# Replacements in an antibody Fv against a Persephonella PH domain-containing protein

The target was a PH domain-containing protein from Persephonella: MFVQIDEGVYINSDMVTAVELSVVSSEPYGEIFRWAFYTNAGEKSVFFSKDFDSREEAENWFENIRFMINKG

The starting Fv, with heavy (HC) and light (LC) chains each numbered sequentially: VH: QITLKESGPTLVKPTQTLTLTCTFSGFSLSTKMVGVSWIRQPPGKALEWLASILWNDKKYYNPSLKSRLTVTKDTSKNQVVLTMTNMDPVDTATYYCARIYYLKMDYWGQGTLVTVSS VL: DIQMTQSPSSLSTSVGDRVTITCRASQDIDILLAWYQQKPGKAPKLLIYDAISLASGVASRFSGSGSGTDFTFTISSLQPEDVATYFCQQYLSSNTTFGQGTKLEIK

The predicted pose of the binder on its target:
């Protein structure tokens, strides 16, 4: 099943091998959160979700996505 | 639809102050994680970032030009204003404003060429 | 200051060829790197952000990879409309900086 994880970005949930929260720090914005979806498909092996400005927002978003992935 | 447009003088004399206005639509500077940047490009040369102003009124300036730059915003008018003092012929460039969203400069204005000469 | 060095500075190749452009940061910038396309007389267009993420509406023949200091931009099959100058940009620091650009031409 294809699941949208960002504008114009879809992943095949059957091909996802791992998911982790990616946190980057930048001087202007501090911490920015996104989910990394690891796949075995093609040359590109990692896809990032949209950005979140807090851990809470990232975790809430992932709960909805996790439900869709587990629905499989 | 997101658009930005630069306006201001196209010809400035050495030592004068340049004031450029970026007028935008389709987004608001009151939106979290949004900002506007000013970038310039001398003819045939690389892009040079000048200044950014964020939704939370934080301002950042290129350290090599900081003493000459001021950036301000008017959120109600959807405008950002750049002021650059003591213009010199080497400052001749196309000046762009661009939206920042989560650090990405995803929408740019068409640019305005500013020529500095006697 | 974080310096961004692109290679090559210019490239001439054929329609259908695979194009590779590299960008090296003077220090670790994590994945906080973007790639832009600029056609003559036009503003830059964001193609790739966070090293690998394709911007909305950008053709799938464009891709990016890398992290830390070494980054690669690829066009899988060059098209005539891809004639442009390509820039990388780091945004780890508030003093965001651009690479000097790579001018891409068709033979």

Every structure and outcome here was computed, and none was measured.

## LC Leu92Lys

LC Leu92, in CDR-L3, made a backbone-to-backbone hydrogen bond with target Glu27. Due to the replacement, the predicted interaction was reinforced, and this candidate became the parent sequence. Lysine kept that bond and added one to the backbone of target Ser25, while LC Leu32 settled against target Ser26. Both probably steadied this stretch of the target.

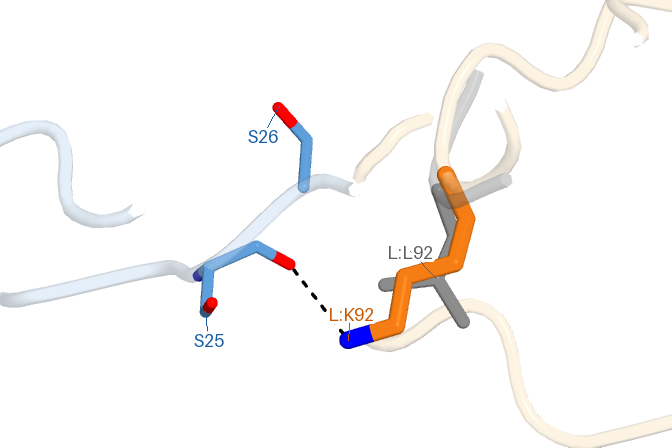
LC Leu92Lys, with the old side chain gray, the new one orange, and target Ser25 and Ser26 blue. Throughout, dashed lines are the polar contacts of just the one model drawn; only those that persist from model to model count as bonds in the text.

## HC Met33Gly/HC Leu103Pro/LC Ile52Phe

HC Met33 touched target Tyr29 and Asp53, HC Leu103 lay against target Pro28, Tyr29 and Ile32, and LC Ile52 covered target Val46 and Phe48. Predicted binding went sharply downward. The complex could not be modelled reliably; lost packing or a proline-distorted CDR-H3 may have contributed.

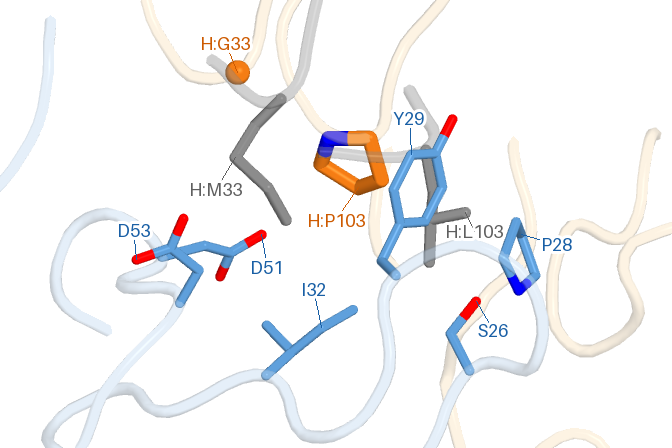
HC Leu103Pro/HC Met33Gly near target Pro28, Tyr29, Ile32 and Asp53.

## HC Met33Arg/HC Tyr102His/LC Lys92Pro

Besides HC Met33 and LC Lys92, this candidate changed HC Tyr102, which rested on target Ile32, Asp51, Phe52 and Asp53. Carrying all three replacements, the binder formed a far weaker predicted interaction than the parent sequence. No trustworthy placement emerged. Proline cannot donate hydrogen bonds, but its effect was not separable from the others.

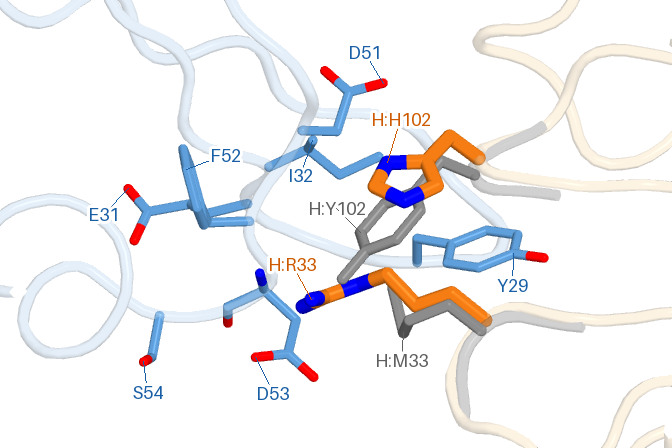
HC Met33Arg/HC Tyr102His, laid onto the earlier design's pose, near target Tyr29, Ile32, Phe52 and Asp53.

## HC Tyr102Phe

This replacement removed only the hydroxyl from the CDR-H3 ring lying on target Ile32 and Asp51 through Asp53. Relative to the parent sequence, it did not appreciably alter the predicted association, and it was not kept. Phenylalanine touched the same residues, suggesting that the ring did the work.

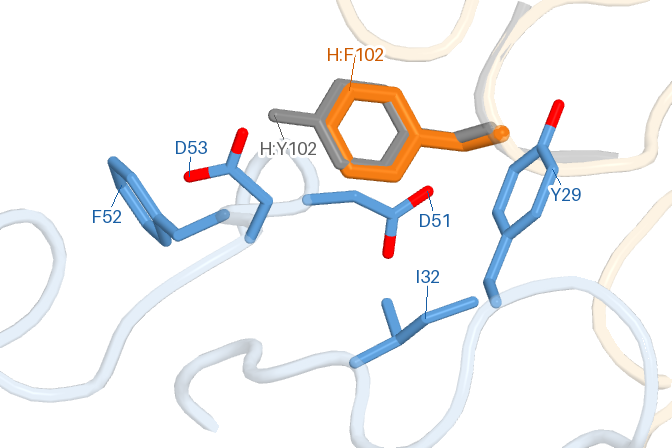
HC Tyr102Phe beside target Ile32, Asp51, Phe52 and Asp53.

## HC Ile100Val/LC Ile52Tyr

HC Ile100 grazed target Tyr29, while LC Ile52, in CDR-L2, met target Val46 and Phe48 and made a backbone hydrogen bond to target Lys44. Predicted affinity was compromised. Valine kept its marginal contact, but tyrosine lost target Val46. A flat ring may have fitted this hydrophobic strand surface less well than a branched chain, although neither replacement was tested alone.

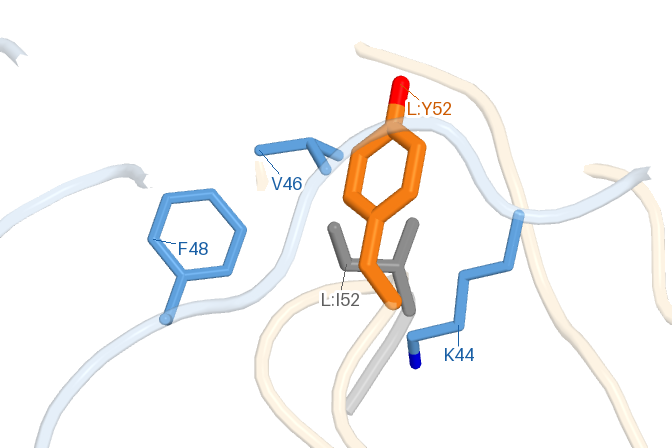
LC Ile52Tyr with target Lys44, Val46 and Phe48.

## HC Met33Gly

HC Met33, in CDR-H1, leaned on target Tyr29 and Asp53 and made a backbone hydrogen bond to the former. The binder with glycine was expected to bind less avidly than the parent sequence. The bond survived, but the side-chain packing vanished, and a new contact between HC Tyr102 and target Tyr29 apparently did not compensate.

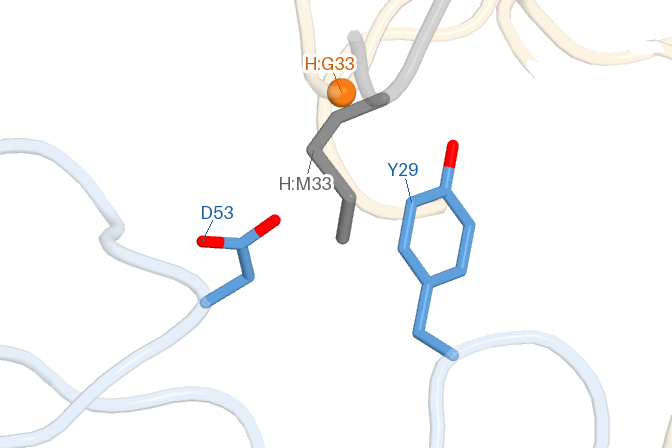
HC Met33Gly with target Tyr29 and Asp53.

## LC Ser56Gly

LC Ser56, in CDR-L2, only brushed target Glu7. The replacement left the predicted interaction essentially undisturbed, and serine stayed. Glycine made no persistent target contact, so the small polar side chain had probably contributed little.

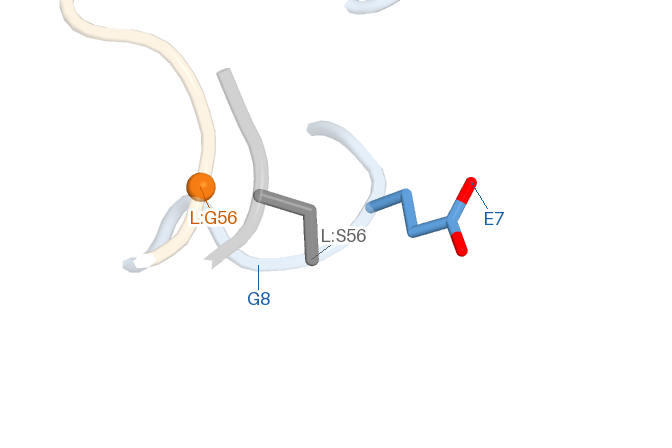
LC Ser56Gly near target Glu7 and Gly8.

## HC Lys32His/LC Ile52Gln

HC Lys32 formed a salt bridge with target Asp53, and LC Ile52 engaged target Lys44, Val46 and Phe48. The direction of predicted binding was downward. Histidine traded the salt bridge for a hydrogen bond, and glutamine retained only target Phe48. Weaker charge pairing, a polar amide on a hydrophobic patch, or both could have explained it.

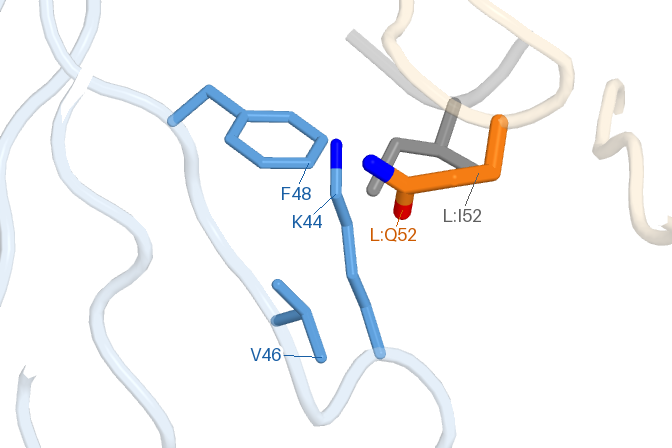
LC Ile52Gln with target Lys44, Val46 and Phe48.

## LC Lys92Asp

LC Lys92 hydrogen-bonded to the backbone of target Ser25 and Glu27. Carrying aspartate, the binder formed a weaker predicted interaction than the parent sequence. Both bonds gave way to glancing contacts, LC Leu32 left target Ser26, and LC Ser94 lost its backbone bond to target Glu27. A short acidic side chain cannot donate to a carbonyl, and repulsion from that glutamate may have loosened the loop.

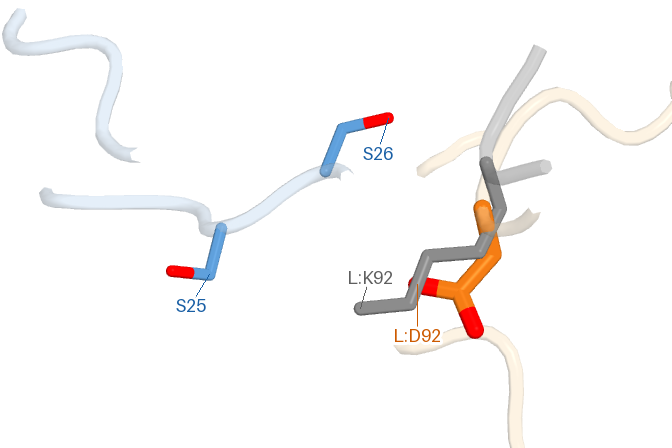
LC Lys92Asp beside target Ser25 and Ser26.

## HC Leu103Ile/LC Ser93Arg

HC Leu103 contacted target Pro28, Tyr29 and Ile32, whereas LC Ser93 skimmed target Glu27 and Pro28. Relative to the parent sequence, the pair hardly altered the computed association and was not retained. Isoleucine kept only target Tyr29, and arginine remained peripheral. New hydrogen bonds, from HC Tyr60 to target Pro28 and LC Tyr91 to target Ser26, perhaps offset the lost packing.

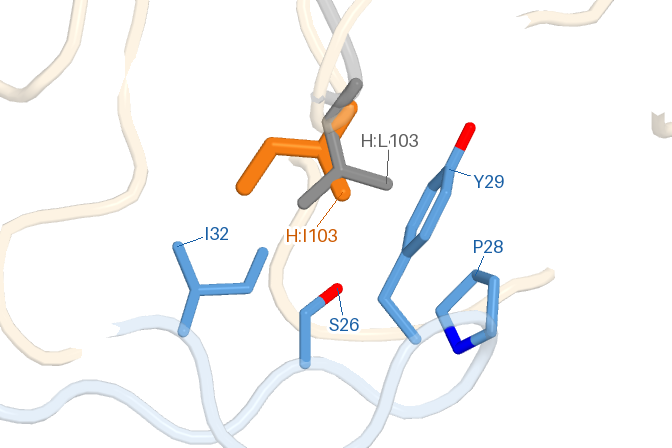
HC Leu103Ile with target Ser26, Pro28, Tyr29 and Ile32.

## HC Tyr102Phe/LC Ser94Ala

HC Tyr102 occupied the patch around target Phe52, while LC Ser94 touched target Pro28 and bonded to target Glu27 through both backbone and side chain. Predicted affinity was practically unaltered, and the parent sequence stood. Packing at both sites and the backbone bond persisted, so the lost serine side-chain bond appeared dispensable.

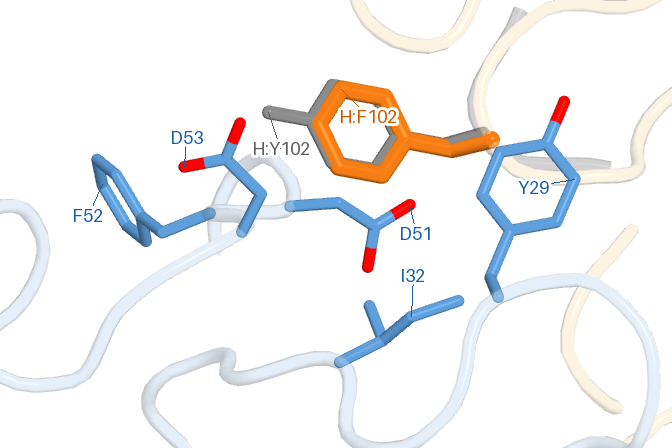
HC Tyr102Phe against target Ile32, Asp51, Phe52 and Asp53.

## HC Tyr102Ala

Here the whole ring spanning target Ile32, Asp51, Phe52 and Asp53 was removed. This candidate was expected to bind less avidly than the parent sequence. Alanine reached only target Asp51. HC Met33 picked up target Asp51 and Phe52, and HC Lys32 gained a salt bridge to target Glu57, but these seemed a poor substitute for a broad aromatic surface.

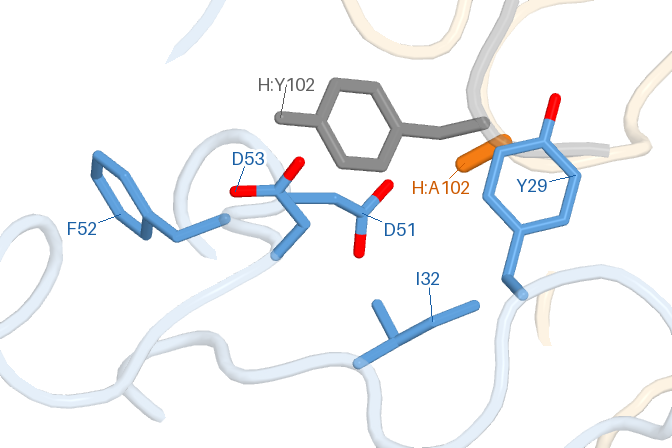
HC Tyr102Ala with target Ile32, Asp51, Phe52 and Asp53.

## HC Tyr102Phe/HC Asp106Ala/LC Ile29Val

HC Tyr102 sat on its usual patch; neither HC Asp106 in CDR-H3 nor LC Ile29 in CDR-L1 consistently touched the target. Due to the combined replacements, the predicted interaction was reinforced, giving a new parent sequence. Phenylalanine added target Tyr29 to the ring's contacts, alanine and valine made no lasting ones, and HC Lys104 approached the similarly charged target Arg34. These contacts did not clearly explain the gain, since phenylalanine alone had been neutral.

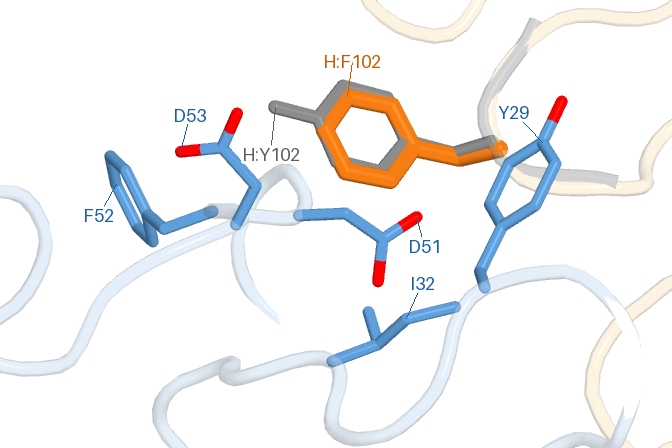
HC Tyr102Phe among target Tyr29, Ile32, Asp51, Phe52 and Asp53.

## HC Met33Leu/LC Tyr91His

HC Met33 lay against target Tyr29 and Asp53, and LC Tyr91 just reached target Ser26. Predicted binding moved downward. Leucine preserved methionine's contacts, histidine made a backbone hydrogen bond to target Ser26, and LC Asp30 met target Val24. However, packing was lost between HC Lys32 and target Asp53 and between HC Leu54 and target Tyr29. Those losses may have outweighed the gains, though either replacement could have been responsible.

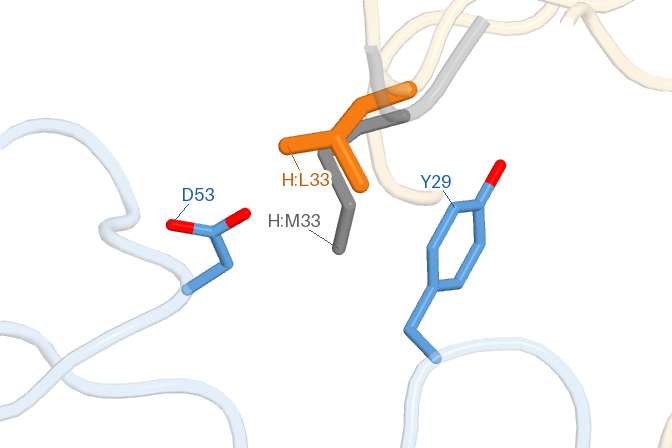
HC Met33Leu with target Tyr29 and Asp53.

## LC Leu54Gln/LC Ser56Leu

In CDR-L2, LC Leu54 grazed target Lys44, and LC Ser56 brushed target Glu7 and Gly8. Carrying both replacements, the binder formed a stronger predicted interaction and became the parent sequence. Glutamine stayed marginal, leucine settled against target Glu7, and HC Trp55 lost its packing against target Tyr29. Leucine's reach, greater than that of serine or glycine, was a plausible cause, but it was not isolated.

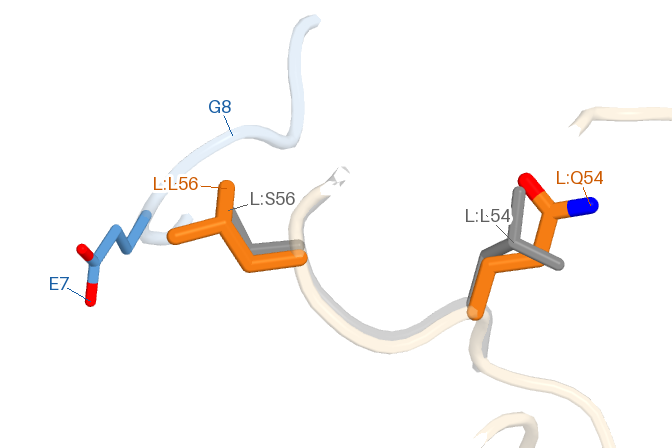
LC Ser56Leu/LC Leu54Gln with target Glu7 and Gly8.

## HC Phe102Tyr

This replacement restored the hydroxyl to the ring on target Ile32, Asp51, Phe52 and Asp53. Relative to the parent sequence, it left the modelled association about the same, so phenylalanine stayed. Tyrosine added a hydrogen bond to the backbone of target Asp53, and HC Trp55 regained target Tyr29. The rings again looked interchangeable, suggesting that the earlier gain owed more to HC Asp106Ala, LC Ile29Val or both.

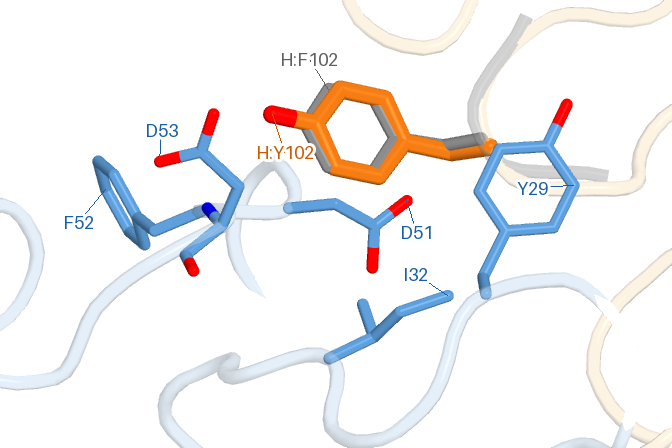
HC Phe102Tyr beside target Ile32, Asp51, Phe52 and Asp53.

## The retained replacements

The best design carried HC Tyr102Phe/Asp106Ala and LC Ile29Val/Leu54Gln/Ser56Leu/Leu92Lys: VH: QITLKESGPTLVKPTQTLTLTCTFSGFSLSTKMVGVSWIRQPPGKALEWLASILWNDKKYYNPSLKSRLTVTKDTSKNQVVLTMTNMDPVDTATYYCARIYFLKMAYWGQGTLVTVSS VL: DIQMTQSPSSLSTSVGDRVTITCRASQDVDILLAWYQQKPGKAPKLLIYDAISQALGVASRFSGSGSGTDFTFTISSLQPEDVATYFCQQYKSSNTTFGQGTKLEIK

It was predicted to bind far better than the start, with moderate confidence in its modelled interface.

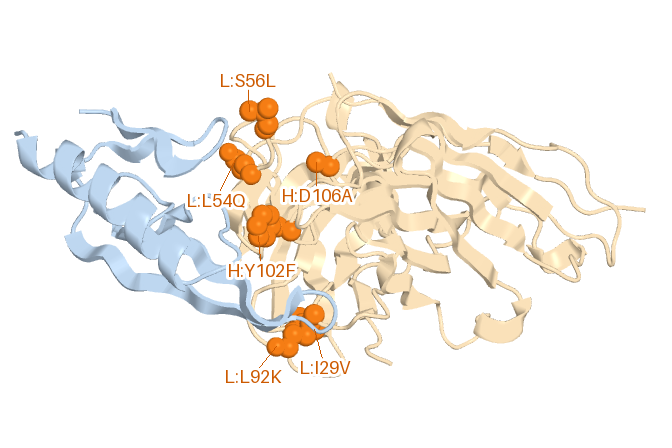
The final complex, with the target pale blue, the binder pale orange, and side chains differing from the start as orange spheres.

On the heavy chain, the predictions favored phenylalanine or tyrosine at HC 102, over target Ile32 and Asp51 through Asp53, and methionine at HC 33, against target Tyr29 and Asp53. On the light chain, they favored lysine at LC 92, bonded to the target backbone at Ser25 and Glu27.

Less direct support, from combined replacements, went to lysine at HC 32 opposite target Asp53, leucine or isoleucine at HC 103 on target Tyr29, isoleucine at LC 52 on target Val46 and Phe48, and leucine at LC 56 against target Glu7.

The predictions disfavored stripping the side chain from HC 33 or HC 102 and placing aspartate at LC 92. They also went against combinations containing proline at HC 103 or LC 92, or an aromatic or polar residue at LC 52.